# Mutating a minibinder against a baculovirus protein

The target is the uncharacterized 20.8 kDa protein in the FGF-VUBI intergenic region of Autographa californica nuclear polyhedrosis virus.

Target sequence: MWTLQQPDLYAYAVHDGAKRTKIAAFDLDGTLISSKTRSKFPKNPDDWQLLPCAHKLKRLYELGYDLVVFTNQAHLGSGKIKASDLLYKLENIKKATGVPISFYVSPNKDEHRKPDTGMWREMAKQFTHIDKEQSFYVGDAAGRINLTTGQKDFSDSDRVFAKNLSLQFYTPEQFIQLDLDL

Starting binder sequence: DLYRRARRLENRGKRAIEAYARTGATRRETLRRLLAQVSDPEDRDYAEFFFQVEFAKYRRATGLPDDDR

Predicted complex (target, then binder):
């Protein structure tokens, strides 16, 4: 069930099981999904596909992680996308992964927007205890520059978000290389 | 269909805020009237969510106080 949290935070917290103590948290765009049409800001809510990180979510859930997505969606606040389109998209992404996932969405440029930690603090209210040493955050906004091609990450907001929370951070490429079966 | 359902309930929320803006009704009265028109429990959850989203947008746009009228 979707709720609006103070001040403007969209939340979908999974309630259908005992809360765990370790969190596997992910950004959305560029981490769990990409545009089928290579759009940076797809308007069609069906214009997404799962990336390799998303195929590991079921294994993480089996290993005892609660799964959480933290996504900045400032186009909601600006009106470039509709809340109904986003909810439809996120519910279909959840269905495609086949596992329980909580979503926290920042629609505005305020203290809930990554790298500020408001979305994590709201999520943390659902837990008695979180073991941050066993928890981690995965995101593609890592402030990287490819020295060969000159390509840059959009920002460093995911890396700084994890730093502000003292969480282990992985880029999607680093996460894909992890052996989860040890 | 989830897409049409979400869009329909979002539009109901928008219309409810338009009525709120034109009448002297409170936020709570406006929400109660909206939910009275929605019988399915899951639809009521979506309707309430979209109402709160549209109300928050309205307050930001108009500078209304944060108290619950």
């Amino acid at each position: 069930m979707w709720t609006l949290q103070q001040p403007d935070l969209y939340a979908y917290a999974v309630h259908d099981g005992a809360k765990r103590t370790k969190i596997a948290a992910f950004d959305l765009d560029g981490t769990l999904i990409s545009s089928k049409t290579r759009s940076k800001f797809p308007k069609n809510p069906d214009d997404w596909q799962l990336l390799p990180c998303a195929h590991k979510l079921k294994r993480l859930y089996e290993l005892g992680y609660d799964l959480v997505v933290f996504t900045n969606q400032a186009h909601l606040g600006s009106g470039k996308i509709k809340a109904s389109d986003l909810l439809y998209k996120l519910e279909n992404i959840k269905k495609a992964t086949g596992v329980p996932i909580s979503f926290y969405v920042s629609p505005n440029k305020d203290e809930h927007r990554k790298p500020d930690t408001g979305m994590w603090r709201e999520m943390a209210k659902q837990f008695t205890h979180i073991d941050k040493e066993q928890s981690f955050y995965v995101g593609d906004a890592a402030g990287r520059i490819n020295l060969t091609t000159g390509q840059k990450d959009f920002s460093d907001s995911d890396r700084v978000f994890a730093k502000n929370l003292s969480l282990q951070f992985y880029t999607p490429e680093q996460f894909i290389q992890l052996d989860l079966d040890l | 269909d989830l897409y049409r359902r979400a869009r329909r309930l979002e539009n109901r929320g928008k219309r409810a805020i338009e009525a709120y803006a034109r009448t002297g009704a409170t936020r709570r009265e406006t929400l109660r009237r909206l939910l009275a028109q929605v019988s399915d429990p899951e639809d009521r959850d979506y309707a309430e969510f979209f109402f709160q989203v549209e109300f928050a947008k309205y307050r930001r746009a108009t500078g209304l106080p944060d108290d619950d009228r």

Every structure and binding outcome here is predicted by computation rather than measured.

## Step 1: Tyr3→Arg/Gln52→Arg

With Tyr3→Arg/Gln52→Arg, predicted affinity is about unchanged. On the binder's first helix, Arg3 trades tyrosine's hydrogen bond to target Asp85 for a salt bridge and still lies against target Pro45 and Tyr88. On its third helix, Arg52 touches target Leu4 as glutamine does. The starting design remains the parent, the base for further mutations.

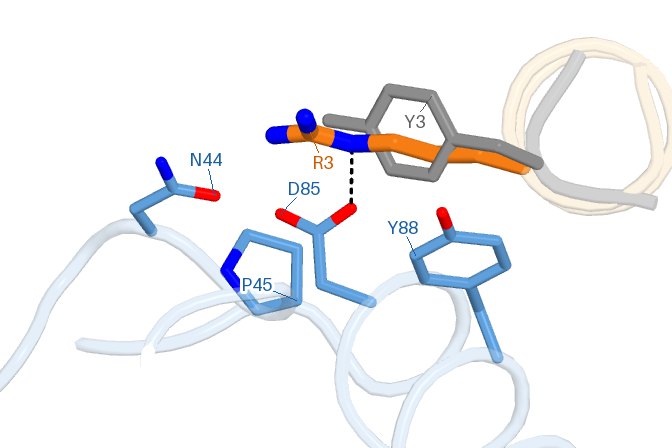
Tyr3→Arg, with the old side chain gray, the new one orange, and target Pro45, Asp85 and Tyr88 blue. The close-ups each come from a single predicted structure, whose polar contacts are dashed; the text counts only contacts that most of the models share.

## Step 2: Glu10→Ile/Phe50→Ser

Glu10→Ile/Phe50→Ser is predicted to weaken binding greatly. Isoleucine cannot replace the hydrogen bonds from binder Glu10 to target Ser84 and the Ala83 backbone, and serine loses the phenylalanine's contact with target Ala83, Ser84 and Leu87. The binder shifts to a different pose. Either loss could be responsible, and neither mutation is kept.

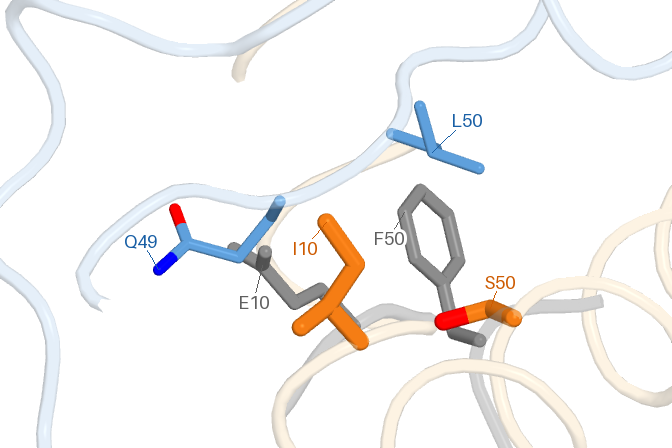
Glu10→Ile/Phe50→Ser near target Gln49 and Leu50, with the old binder laid onto the new pose.

## Step 3: Tyr3→Arg/Asp45→Pro

Tyr3→Arg/Asp45→Pro is computed to be slightly favorable and becomes the parent. Binder Arg3 again pairs with target Asp85, while the proline, in helix 3, inherits aspartate's contact with target Met1. A nonpolar ring may suit methionine better than a charge does, but the two mutations' effects cannot be separated.

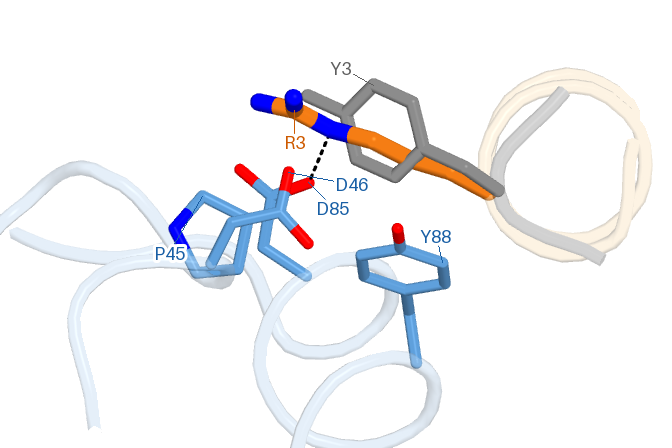
Tyr3→Arg beside target Pro45, Asp46, Asp85 and Tyr88.

## Step 4: Pro45→Tyr/Arg59→Trp

Pro45→Tyr/Arg59→Trp makes little difference to predicted affinity. Tyrosine rests against target Met1 just as proline does, and tryptophan gives up arginine's contact with target Pro7 without finding a steady partner. The aromatic bulk seems to add little, and the parent stays.

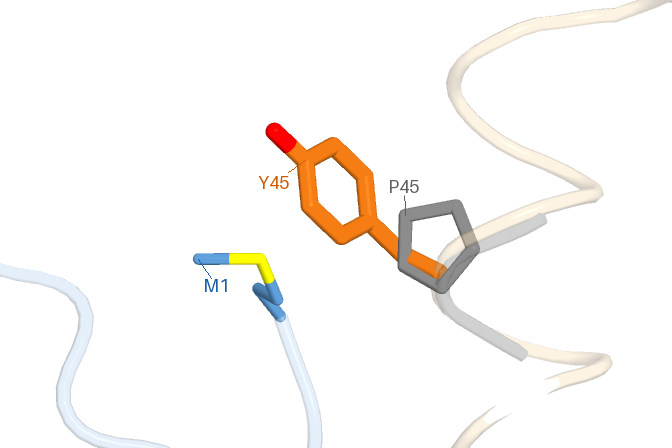
Pro45→Tyr next to target Met1.

## Step 5: Leu2→His

With Leu2→His alone, predicted affinity rises, and the mutation is carried forward. Leucine, at the start of helix 1, touches target Tyr88 and Glu91, whereas histidine touches only Tyr88. Nearby, binder Arg7 regains a contact with target Lys82. These small shifts do not clearly explain the gain.

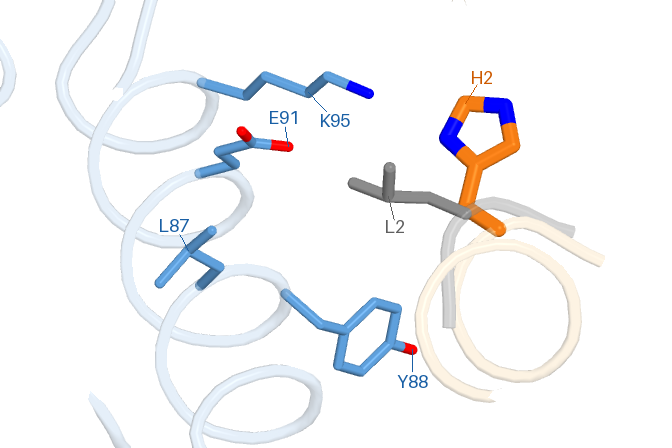
Leu2→His with target Leu87, Tyr88, Glu91 and Lys95.

## Step 6: Arg3→Phe/Arg7→His/Phe50→Ile

Arg3→Phe/Arg7→His/Phe50→Ile is predicted to be very harmful and is dropped. The binder can no longer be placed reliably, so its new contacts are unknown. In the parent, both arginines form salt bridges with target Asp85, and binder Phe50 covers target Ala83, Ser84 and Leu87. Losing the charges and the ring together plausibly undoes the hold on this target helix.

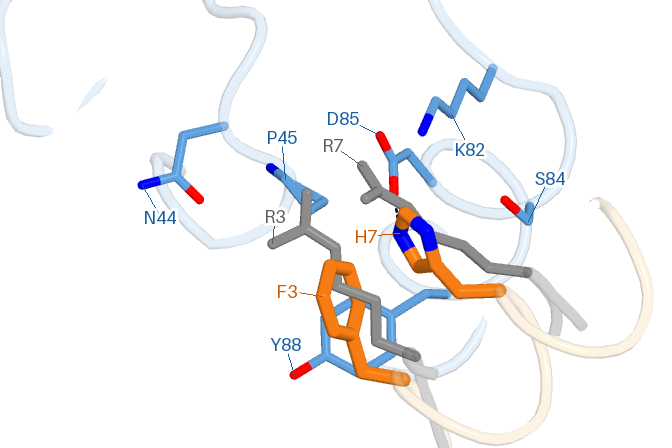
Arg3→Phe/Arg7→His with target Pro45, Lys82, Asp85 and Tyr88.

## Step 7: Pro45→Ile/Ala56→Tyr/Arg60→Ser

After Pro45→Ile/Ala56→Tyr/Arg60→Ser, predicted affinity falls steeply, so the parent stands. No trustworthy pose emerges here either. Serine cannot keep binder Arg60's salt bridge to target Asp8, tyrosine might crowd the spot where alanine just grazes target Leu4, and isoleucine replaces the proline beside target Met1. The share due to each is unclear.

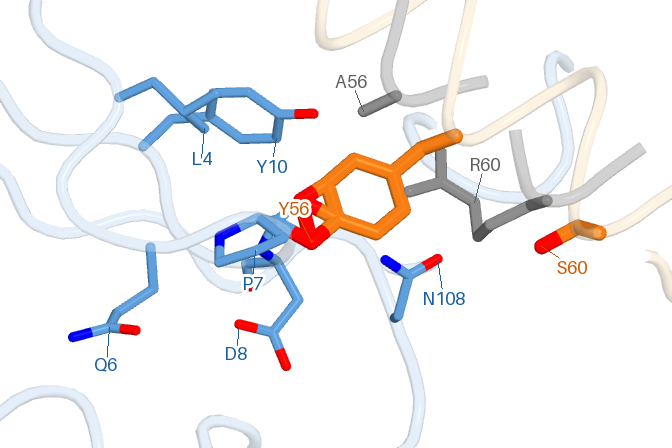
Ala56→Tyr/Arg60→Ser with target Leu4, Asp8 and Tyr10.

## Step 8: Arg3→Tyr/Arg7→Leu/Arg59→Phe

Arg3→Tyr/Arg7→Leu/Arg59→Phe is computed to be strongly unfavorable and is discarded. The tyrosine hydrogen-bonds to target Asp85 and the leucine leans on target Lys82, but neither supplies a salt bridge. Leaving Asp85 without a positive partner is the likeliest cause, since binder position 59 loses only a faint contact with target Pro7.

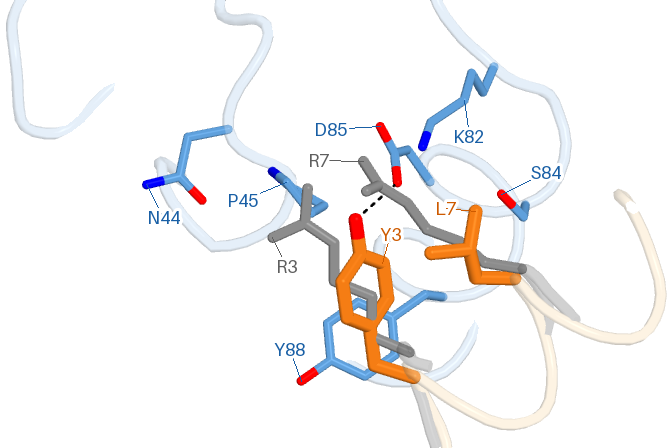
Arg3→Tyr/Arg7→Leu near target Lys82, Ser84, Asp85 and Tyr88.

## Step 9: Tyr46→Leu

Tyr46→Leu is predicted to be harmless but no help, and it is not kept. The tyrosine, on helix 3, lies against target Leu87 and hydrogen-bonds to target Glu91, while leucine merely brushes Leu87. That hydrogen bond seems dispensable, perhaps because water can satisfy the glutamate instead.

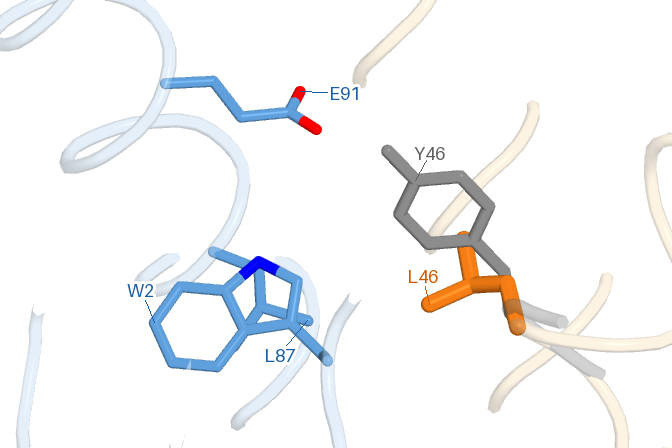
Tyr46→Leu among target Trp2, Leu87 and Glu91.

## Step 10: Arg3→Tyr/Gln52→Glu

For Arg3→Tyr/Gln52→Glu, predicted affinity is lower, and the parent is retained. Binder position 3 goes from a salt bridge with target Asp85 back to a hydrogen bond, while binder Glu52 stays against target Leu4. Some packing elsewhere, on target Ser84, Leu87 and Tyr88, also disappears. The lost charge pair may contribute, though the opposite swap brings no clear gain in step 1.

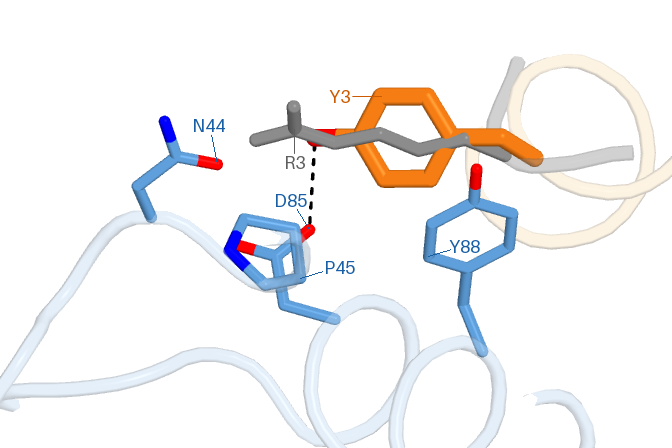
Arg3→Tyr beside target Pro45, Asp85 and Tyr88.

## Step 11: Arg60→Ser

Arg60→Ser by itself is predicted to weaken binding and is rejected. The long, charged arginine reaches from helix 3 to target Asp8, whereas serine makes no lasting contact. A new hydrogen bond from binder Arg59 to target Gln6 does not compensate. This suggests that the salt bridge matters, and its loss may explain part of step 7.

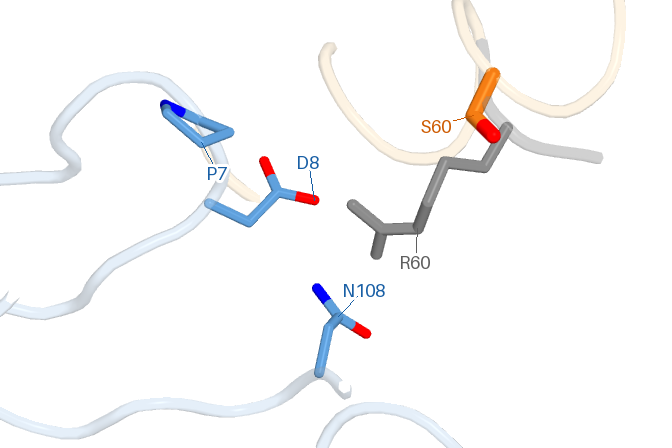
Arg60→Ser with target Pro7, Asp8 and Asn108.

## Step 12: Arg3→Leu/Tyr46→His/Phe49→Ile

With Arg3→Leu/Tyr46→His/Phe49→Ile, predicted affinity falls sharply, and none is kept. Leucine puts a nonpolar side chain against target Asp85 in place of a salt bridge. Histidine exchanges target Glu91 for target Met1 and Trp2. Isoleucine still touches target Trp2, Leu4 and Tyr10 but misses Thr3 and Leu87, which the broader phenylalanine reaches. Given the tolerance seen in step 9, binder positions 3 and 49 are the stronger suspects.

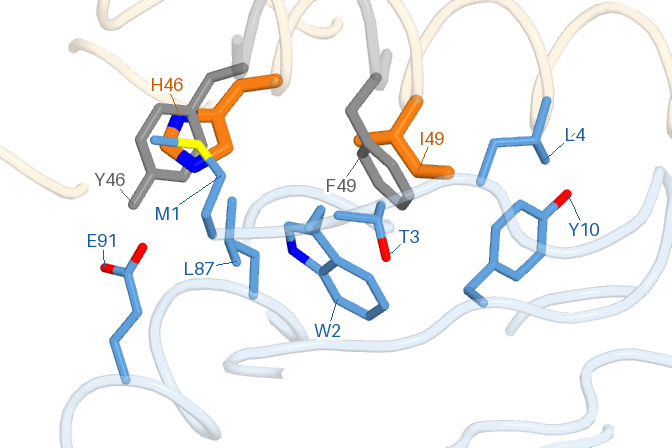
Tyr46→His/Phe49→Ile with target Trp2, Thr3, Leu4, Tyr10, Leu87 and Glu91.

## Step 13: His2→Leu/Ala6→Leu/Gln52→Arg

His2→Leu/Ala6→Leu/Gln52→Arg is predicted to strengthen binding and becomes the parent. On helix 1, Ala6 touches only target Ser84, but leucine extends to target Leu87 and Tyr88 too. Binder positions 2 and 52 keep their partners, target Tyr88 and Leu4. Extra nonpolar burial by Leu6 is the likeliest explanation, especially as His2→Leu reverses an earlier gain, but no variant isolates it.

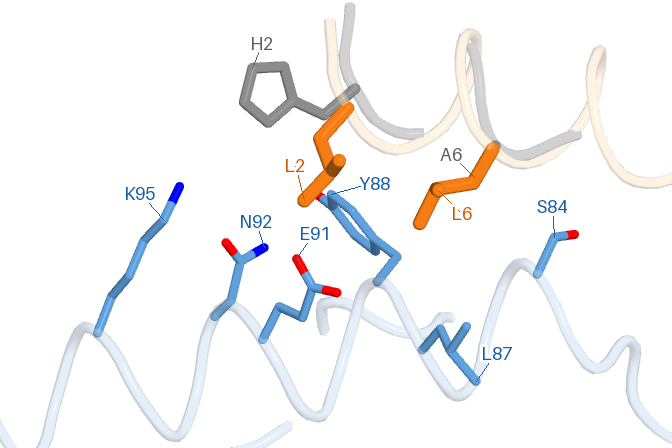
His2→Leu/Ala6→Leu near target Ser84, Leu87, Tyr88 and Glu91.

## Step 14: Tyr46→Leu/Arg52→Glu

Tyr46→Leu/Arg52→Glu is computed to be roughly neutral, leaving the parent in place. Leucine gives up target Leu87 and Glu91 and touches target Trp2 instead. Binder position 52 meets target Leu4 with either charge, which suggests that the side chain's carbon stem makes the contact.

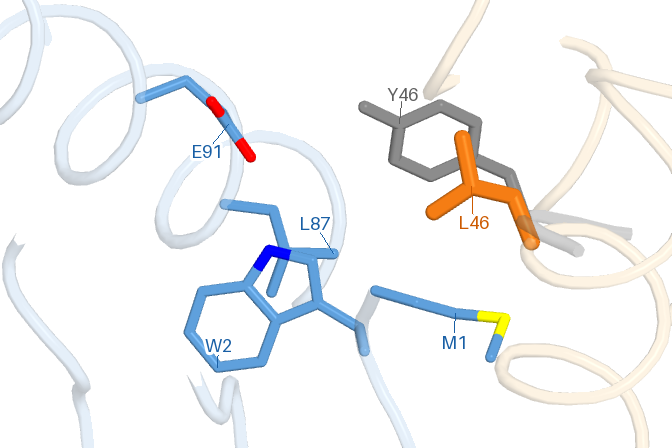
Tyr46→Leu with target Met1, Trp2, Leu87 and Glu91.

## Step 15: Arg7→His/Tyr46→Ile/Val53→Ile

Arg7→His/Tyr46→Ile/Val53→Ile is predicted to be harmful and is set aside. Histidine hydrogen-bonds to target Lys82 but loses the salt bridge to target Asp85. Binder Ile46 has no steady partner, and binder Ile53 keeps target Tyr10 while losing target Leu4. Binder Arg60 also leaves target Asp8 for a hydrogen bond to target Asn108. The lost charge pairs are a plausible cause.

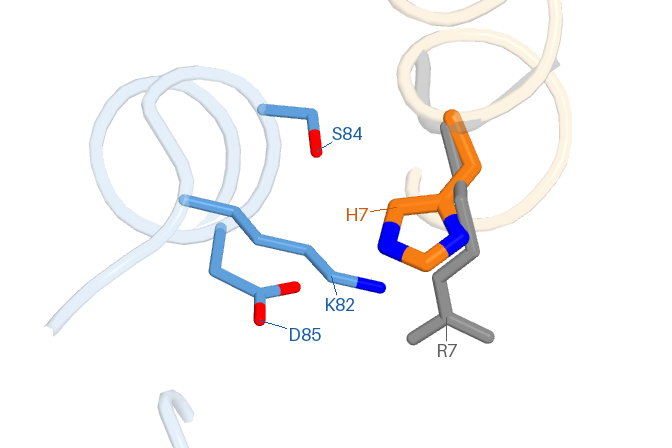
Arg7→His beside target Lys82, Ser84 and Asp85.

## The final design

The best design comes from step 13, and its predicted affinity is far higher than the starting binder's. Its net mutations are Tyr3→Arg/Ala6→Leu/Asp45→Pro/Gln52→Arg.

Final binder sequence: DLRRRLRRLENRGKRAIEAYARTGATRRETLRRLLAQVSDPEDRPYAEFFFRVEFAKYRRATGLPDDDR

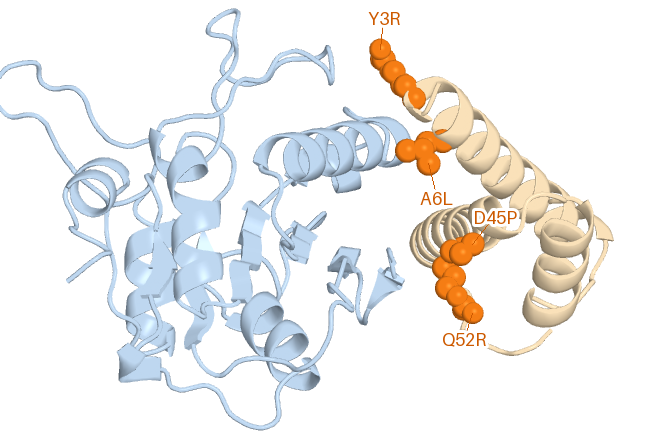
The final complex, with the target pale blue, the binder pale orange, and side chains that differ from the start as orange spheres.

## What this target wants

The predictions favor a nonpolar center flanked by arginines that pair with the target's aspartates. Binder Arg3 and Arg7 meet target Asp85, and binder Arg60 meets target Asp8. Every variant that removes one of these has lower predicted affinity, although only Arg60 is tested alone.

In the center, the models favor leucine at binder position 6, against target Leu87 and Tyr88, and phenylalanines at 49 and 50, which together span from target Trp2 and Tyr10 to the helix carrying Leu87. Binder Val53 covers target Leu4 and Tyr10, and binder Glu10 hydrogen-bonds to the backbone of target Ala83 and Ser84. These preferences are inferred from combined mutations.

Other binder positions look more forgiving: 45 takes proline or tyrosine, 46 takes tyrosine or leucine, and 52 can carry either charge. At position 2, histidine is predicted to beat leucine in the only direct comparison. Above all, the predictions argue against leaving target Asp85 or Asp8 without arginine partners, shrinking the binder's central phenylalanines, or making its Glu10 nonpolar.